Side-chain substitutions in a minibinder against a Hymenobacter SmpA/OmlA lipoprotein

Target, a lipoprotein SmpA/OmlA domain-containing protein from Hymenobacter (possibly a single domain): MLGCSHSASFDQEVWLQNSGVEDTRNPRAYMVQDVIKNHLRAGMTRQQVVQKLGAPYKEAATYLLPPTMALPDSLRGPDSVSLSEEQRKQLAARSTQFFRTYGQRVKLLEYPVGWSIIDPRFLTVALTPDGRVLRSWVEEH

Starting binder, 91 residues: DDEDFERFLEALRALHLRVDREADEGEEAAIRFKRDRRSHLGRIFREFENGEITPRELREKIREFDFEEYLDEVSEELRAAIERVIAYLRQ

This is the structural model for those sequences.
């Protein structure tokens, strides 16, 4: 199955015509790495991103940890649903505090770029609070 | 057969998008379902995507996830999406 990527050069017209989140064979999938590497530079404004890539599917504020930092296992909790409601609230509060302490406030723009088997994939563009590209990557939801 | 499996995957994708939408809107049952789905089903689908399990094995593993646990707390639209997946699992 394809974990491999087939890379194509960015074609803005094709990109703009294919904004549907439901498209499992979205041609953006083949050009998204070229977009990340050659068309989204750190420091670009939100307006420049939107002029190039169109309106995002989703735009939301959040906290982004440095790339070298991972959420500690103690804050991720177990994979099961065994936690009580109180335990879940306390874990969520500790996780939120961790992100506020060590994370950077960002705005994330999300662009649909196809699907793996059942998970939609998005080009995610993080903007600083003053609206400049910090970094971008592909994320599965 | 292959057509039945593809329709099953379509049902799962539709469920995924409905859950995502409702979780973004703050629906607590959808948020819980999304978390549980990721922790359980996400790993199974990566194994399938990597060729580590067959479509038969995938279906058997997905059947172990208790979709019915979520039916009482969700919107009518999410319930319908879950029930469609359950129907395919019973075939």

The site centres on target Trp115 to Pro120, where a nonpolar loop bearing Ile117 and Ile118 runs between strand residues. Around it lie the target's Val21, Glu22, Thr24, Tyr57, Lys58, Phe122, Glu140 and terminal His141, which the binder approaches with its first two helices. All structures and binding outcomes here are computational predictions, and none comes from an assay. Each trial modifies the incumbent, the best design so far, and is judged against it.

1. If the binder's glutamate 49 is changed to glycine, it is predicted to bind about as strongly. The glutamate, on the second helix, rests against target Ile117 but lies near the like charge of target Glu140. Glycine only grazes Ile117, so lost packing and relieved repulsion may cancel. The starting design remains the incumbent.

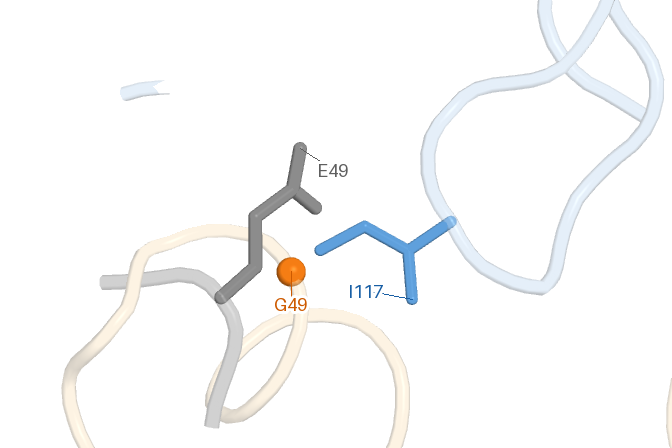
Glutamate 49 to glycine near target Ile117, with the old binder laid onto the new pose, the old side chain gray, the new residue orange and the target blue. The close-ups each come from a single predicted structure, whose polar contacts are dashed; the discussion ignores those that don't recur across predictions.

2. When arginine 13 to tryptophan is modelled, the complex is greatly destabilized. From the first helix, the arginine lies against target Thr24, Trp115 and Ile118 and hydrogen-bonds to the backbone of Ile117. Tryptophan leaves the binder without a reliable placement and is discarded. A rigid ring probably cannot reproduce arginine's combination of flexible stem and polar tip.

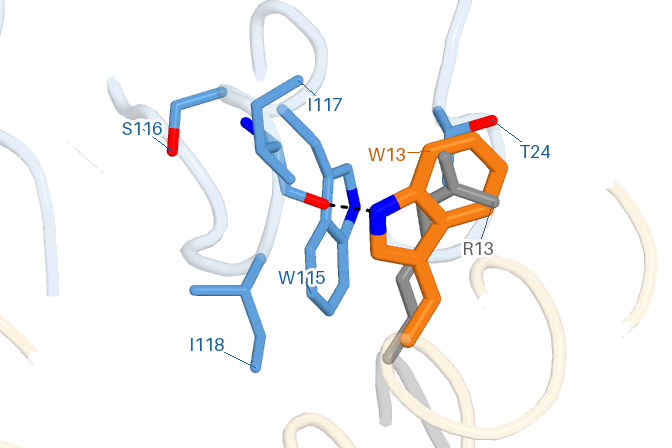
Arginine 13 to tryptophan, with target Thr24 and Trp115 to Ile118.

3. For phenylalanine 8 to leucine, the computed verdict is stabilizing, and the variant becomes the incumbent. Neither side chain at this first-helix position keeps contact with the target. Binder Glu49 no longer lies near target Glu140, but the contacts do not otherwise explain the gain.

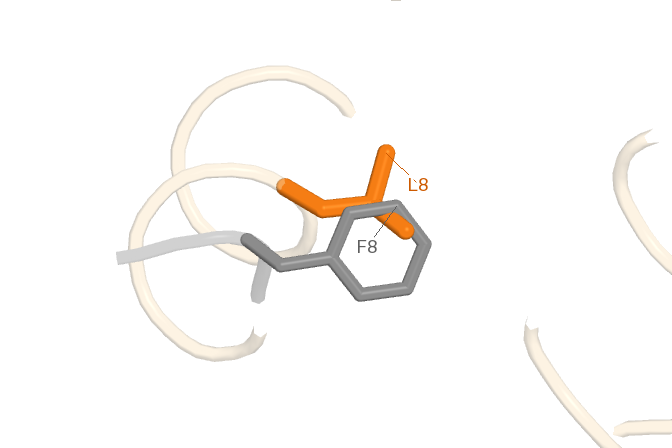
Phenylalanine 8 to leucine, with no target residue close enough to draw.

4. Changing arginine 38 to lysine leaves the binder's predicted grip much as it was. The arginine, on the second helix, only brushes target Glu140, whereas lysine leans on target His141 and hydrogen-bonds to its backbone. The new contacts bring no clear advantage, and arginine stays.

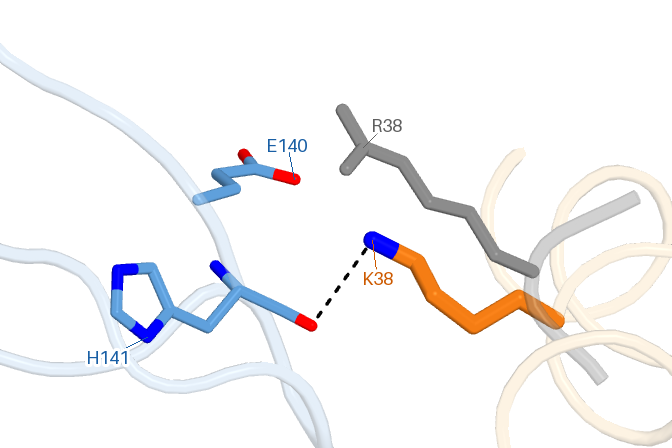
Arginine 38 to lysine, with target Glu140 and His141.

5. Histidine 16 to tryptophan, together with arginine 37 to leucine, is a probable impairment in the model. The histidine, on the first helix, sits against target Asp119 and Pro120 and hydrogen-bonds to Asp119 and the backbones of Ile118 and His141. Tryptophan retains only the Pro120 contact and the His141 bond. On the second helix, leucine forfeits the arginine's salt bridge to Asp119. Either change could be responsible, and neither is kept.

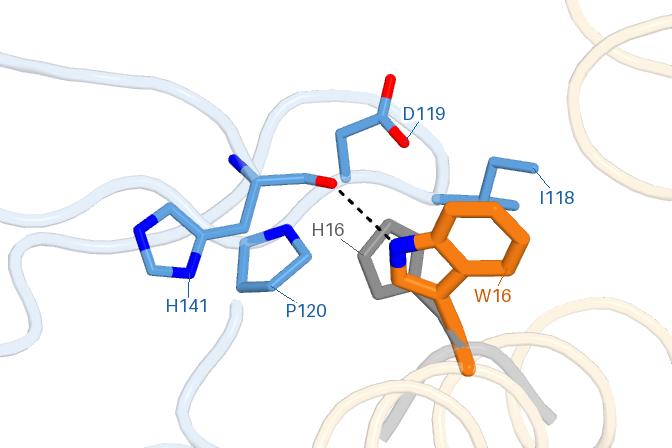
Histidine 16 to tryptophan, with target Ile118, Asp119, Pro120 and His141.

6. If leucine 17 becomes asparagine, the binder is expected to bind far less strongly. The leucine extends from the first helix to target Val21 and Trp115. With asparagine no dependable bound arrangement emerges, plausibly because a polar amide is poorly suited to these nonpolar partners. Leucine is retained.

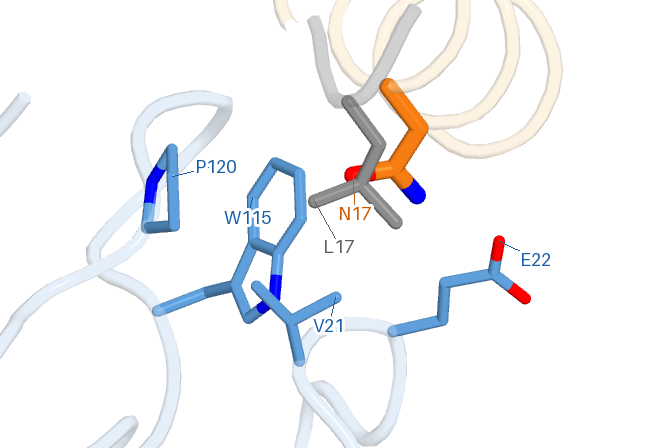
Leucine 17 to asparagine, with target Val21, Glu22, Trp115 and Pro120.

7. Modelling arginine 13 to serine with phenylalanine 45 to methionine greatly destabilizes the complex. Serine is presumably too short to replace the arginine's packing and backbone bond, while methionine removes a second-helix ring that covers target Ile117 and Ile118. The binder's placement becomes uncertain and the pair is dropped, with each substitution's share unresolved.

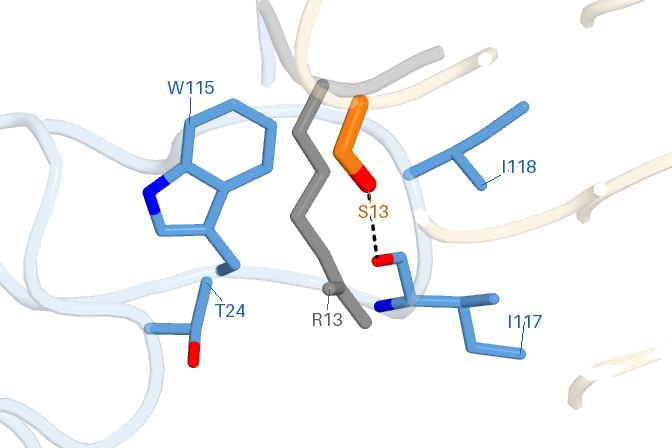
Arginine 13 to serine, with target Thr24, Trp115, Ile117 and Ile118.

8. For leucine 17 to methionine with aspartate 24 to tyrosine, the predicted verdict is strongly destabilizing. Methionine keeps target Trp115 but exchanges Val21 for Glu22. Tyrosine, further along the first helix, still meets target Lys58 but cannot form the aspartate's salt bridge. Binder Leu9 and Leu12 also lose target Ile117 and Ile118, respectively, suggesting a disturbance along the helix. The incumbent stands.

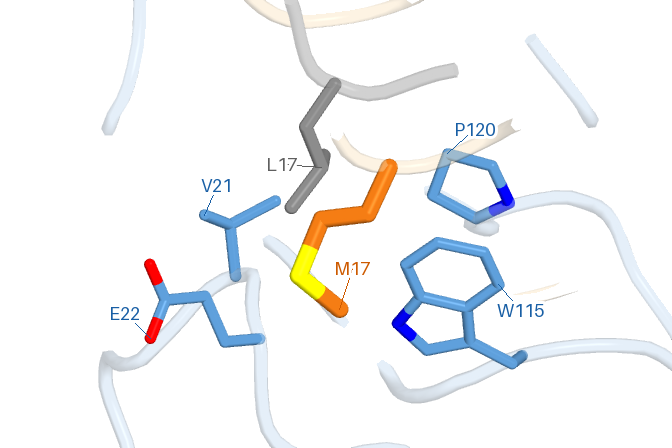
Leucine 17 to methionine, with target Val21, Glu22, Trp115 and Pro120.

9. With arginine 43 changed to glutamine, the modelled grip is essentially unaltered. Neither residue engages the target consistently from this second-helix position. Elsewhere, binder Asp20 gains target His141 while binder Leu9 loses target Ile117, to no net benefit, and the substitution is set aside.

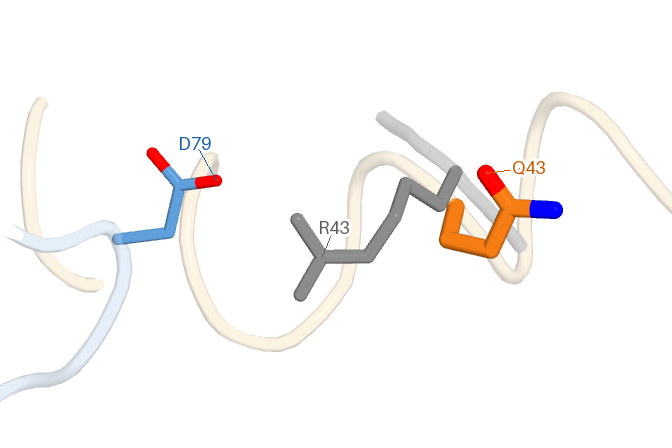
Arginine 43 to glutamine, with target Asp79.

10. Arginine 37 to histidine is predicted to make little difference. The salt bridge to target Asp119 disappears without replacement, and binder His16 shifts its packing from target Asp119 and Pro120 to Ile118. The bridge therefore seems dispensable in this design, although the arginine is carried forward.

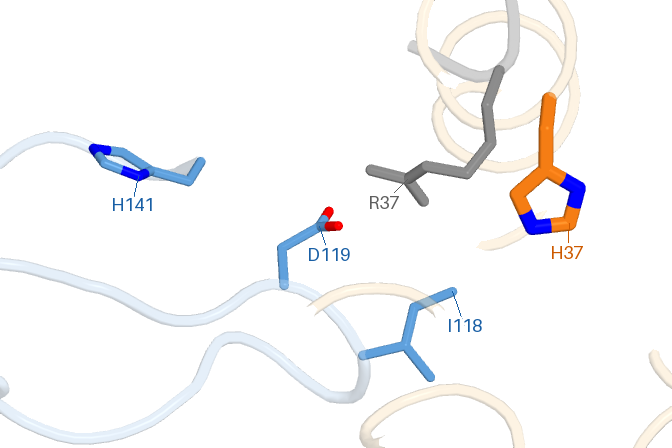
Arginine 37 to histidine, with target Ile118, Asp119 and His141.

11. If histidine 16 is changed to valine, the binder is predicted to bind more strongly. Valine gives up the histidine's hydrogen bonds and nestles against target Trp115 and Pro120. Binder Arg37 now bonds to the backbone of target His141, and binder Leu41 reaches target Ile118. A compact nonpolar group appears to suit this spot better than a polar ring, since buried hydrogen bonds must repay the cost of shedding water. The variant becomes the incumbent.

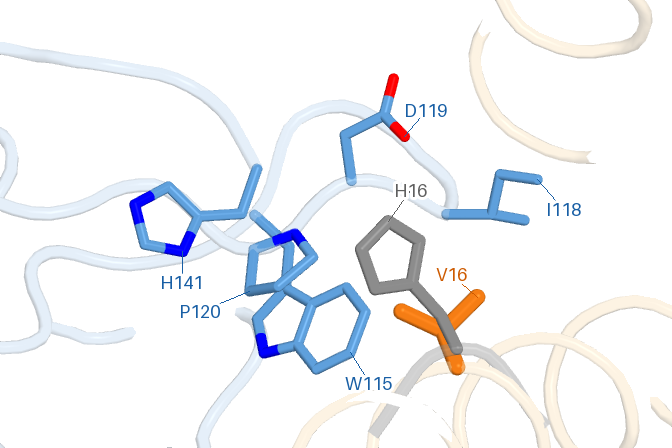
Histidine 16 to valine, with target Trp115, Ile118, Asp119, Pro120 and His141.

12. When leucine 17 to tyrosine is modelled, the complex is destabilized. Tyrosine meets the same target residues as leucine does in the incumbent: Val21, Glu22 and Trp115. However, binder Val16 loses target Pro120, and binder Glu49 loses a hydrogen bond to target Ser116. The larger ring may unsettle the surrounding fit, and it is not adopted.

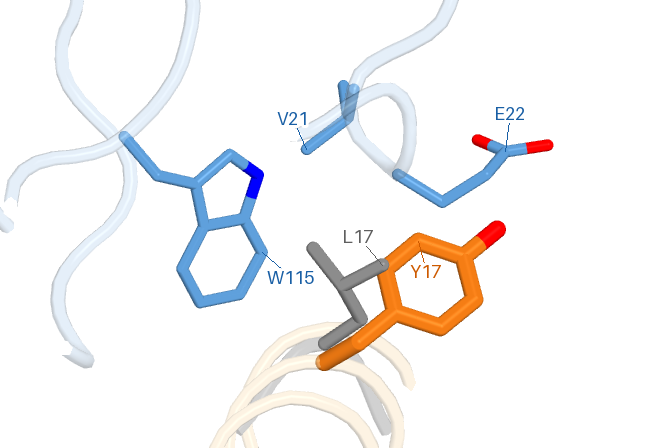
Leucine 17 to tyrosine, with target Val21, Glu22 and Trp115.

13. Leucine 17 to phenylalanine with leucine 41 to tyrosine is computed to be strongly destabilizing. Phenylalanine preserves the partners of position 17, but tyrosine, on the second helix, abandons target Ile118. Binder Val16 again parts from target Pro120, and binder Arg37 loses its bond to target His141. Added bulk at either position may be the cause, and both leucines stay.

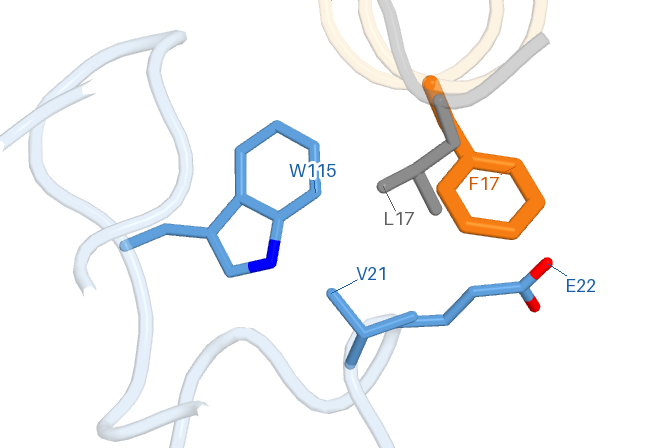
Leucine 17 to phenylalanine, with target Val21, Glu22 and Trp115.

14. Changing leucine 17 to alanine loosens the predicted grip. Alanine still touches target Glu22 and Trp115 but falls short of Val21, and binder Val16 loses target Pro120. A new salt bridge from binder Arg21 to target Glu22 does not compensate. Since smaller and larger residues both fare worse, leucine's particular shape seems to matter, and it is kept.

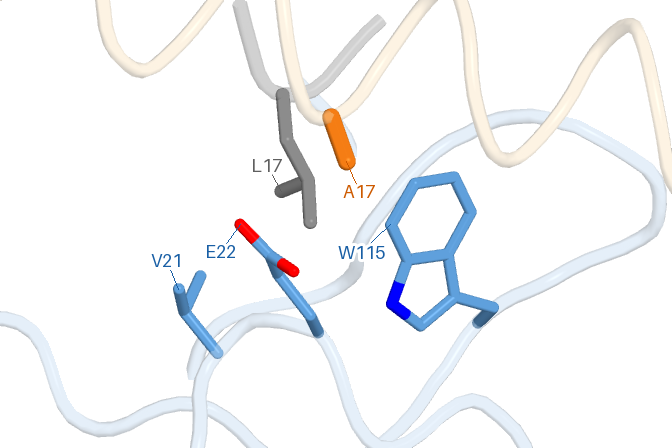
Leucine 17 to alanine, with target Val21, Glu22 and Trp115.

15. Leucine 17 to phenylalanine with arginine 37 to tyrosine is a probable impairment, and a large one in the model. Phenylalanine holds target Val21 and Trp115 but not Glu22, and tyrosine surrenders the arginine's links to target Asp119 and His141. The binder shifts, bringing its Glu49 near the like charge of Asp119. The pair is rejected, though neither substitution can be singled out.

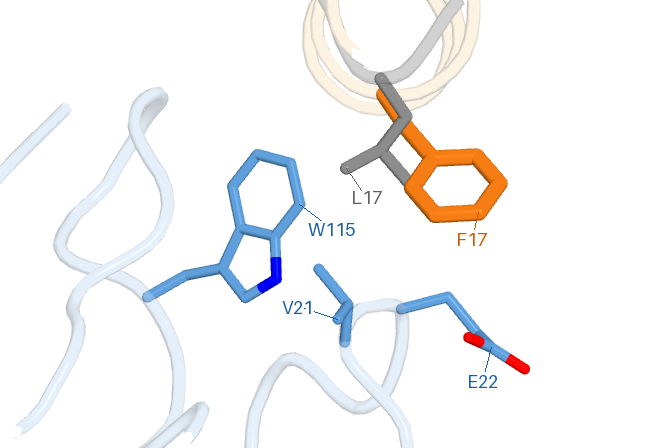
Leucine 17 to phenylalanine, with target Val21, Glu22 and Trp115.

16. If arginine 32 becomes glutamate and arginine 38 becomes glutamine, binding is expected to remain about the same. On the second helix, glutamate turns a repulsion with target Arg88 into a salt bridge, while glutamine preserves the packing and backbone bond that Arg38 now makes with target His141. Charge pairing at this edge may be worth little, and the incumbent is unchanged.

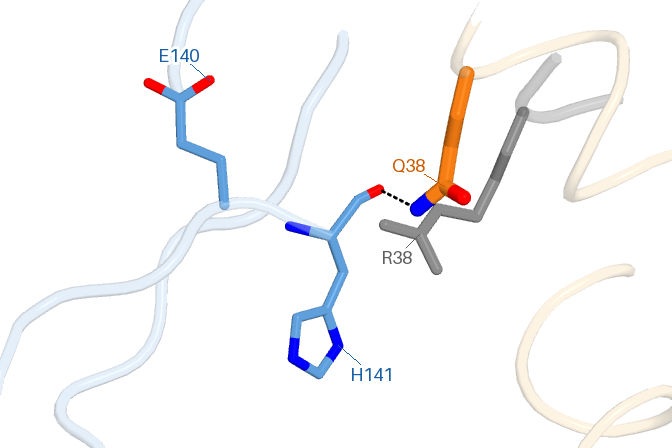
Arginine 38 to glutamine, with target Glu140 and His141.

17. When aspartate 20 to leucine and phenylalanine 48 to tyrosine are modelled together, the complex is stabilized. The aspartate, on the first helix, only skims target Pro120 and His141, whereas leucine settles against target Phe122. Tyrosine maintains the second helix's ring contact with target Ile117, and binder Lys34 gains target His141. Extending the nonpolar interface to Phe122 is a plausible explanation, though neither substitution is tested alone. Both enter the incumbent.

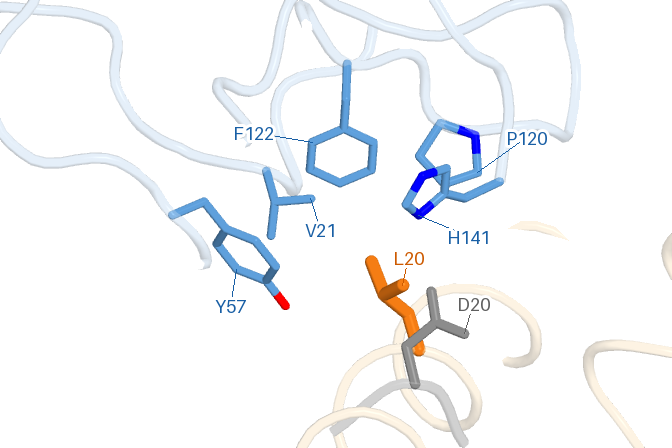
Aspartate 20 to leucine, with target Val21, Tyr57, Pro120, Phe122 and His141.

18. For leucine 20 to tyrosine with phenylalanine 45 to tyrosine, the predicted verdict is strongly destabilizing. Binder Tyr20 keeps target Phe122, adds Tyr57 and His141, and hydrogen-bonds to Glu110 and His141. Binder Tyr45 keeps target Ile118 but trades Ile117 for Asp119, and binder Leu9 also loses Ile117. Uncovering that isoleucine may outweigh the new contacts, although either tyrosine could be at fault. Neither is retained.

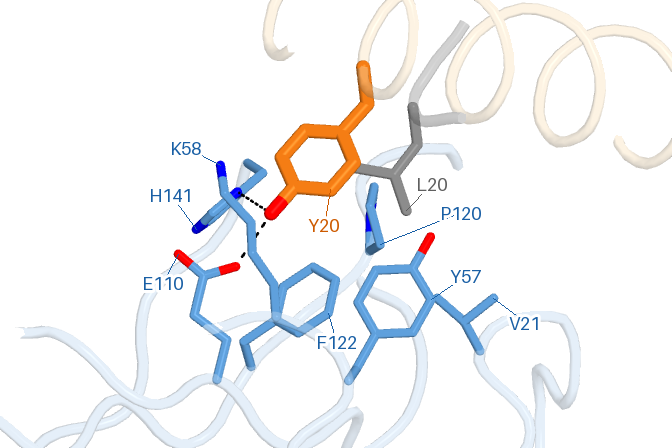
Leucine 20 to tyrosine, with target Tyr57, Glu110, Phe122 and His141 among the surrounding residues.

The best design comes from trial 17 and carries Leu8, Val16, Leu20 and Tyr48. It is predicted to bind far better than the starting design, with a confidently modelled interface.

Final binder: DDEDFERLLEALRALVLRVLREADEGEEAAIRFKRDRRSHLGRIFREYENGEITPRELREKIREFDFEEYLDEVSEELRAAIERVIAYLRQ

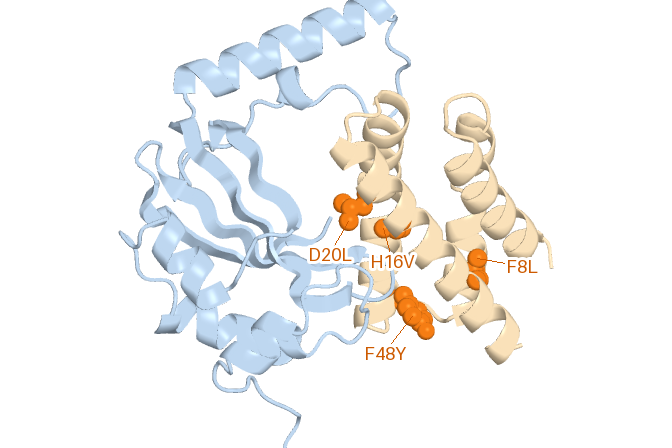
The final complex, with the target pale blue, the binder pale orange and the side chains that differ from the start as orange spheres.

The predictions favor a closely fitted nonpolar interface. Binder Leu9, Leu12, Leu41, Phe45 and Tyr48 cover the target's Ile117 and Ile118, while binder Arg13 combines packing with a bond to that loop's backbone. Along the first helix, the preferred residues are a compact valine at 16 against target Trp115 and Pro120, and leucine at 17 against target Val21 and Trp115. Leucine at 20, facing target Phe122, is supported only in combination with Tyr48, and leucine at 8 helps without touching the target.

The polar rim appears more tolerant. Binder Asp24 pairs with target Lys58, and binder Arg37 and Arg38 with target Asp119, but some substitutions at 32, 37, 38 and 49 leave predicted binding little changed. The models argue against replacing Arg13 or Leu17, and more tentatively against larger aromatic residues at 16, 20, 41 and 45, which are tested only in pairs. Additional hydrogen bonds and salt bridges are not in themselves a sign of progress, particularly when nonpolar packing is lost alongside them.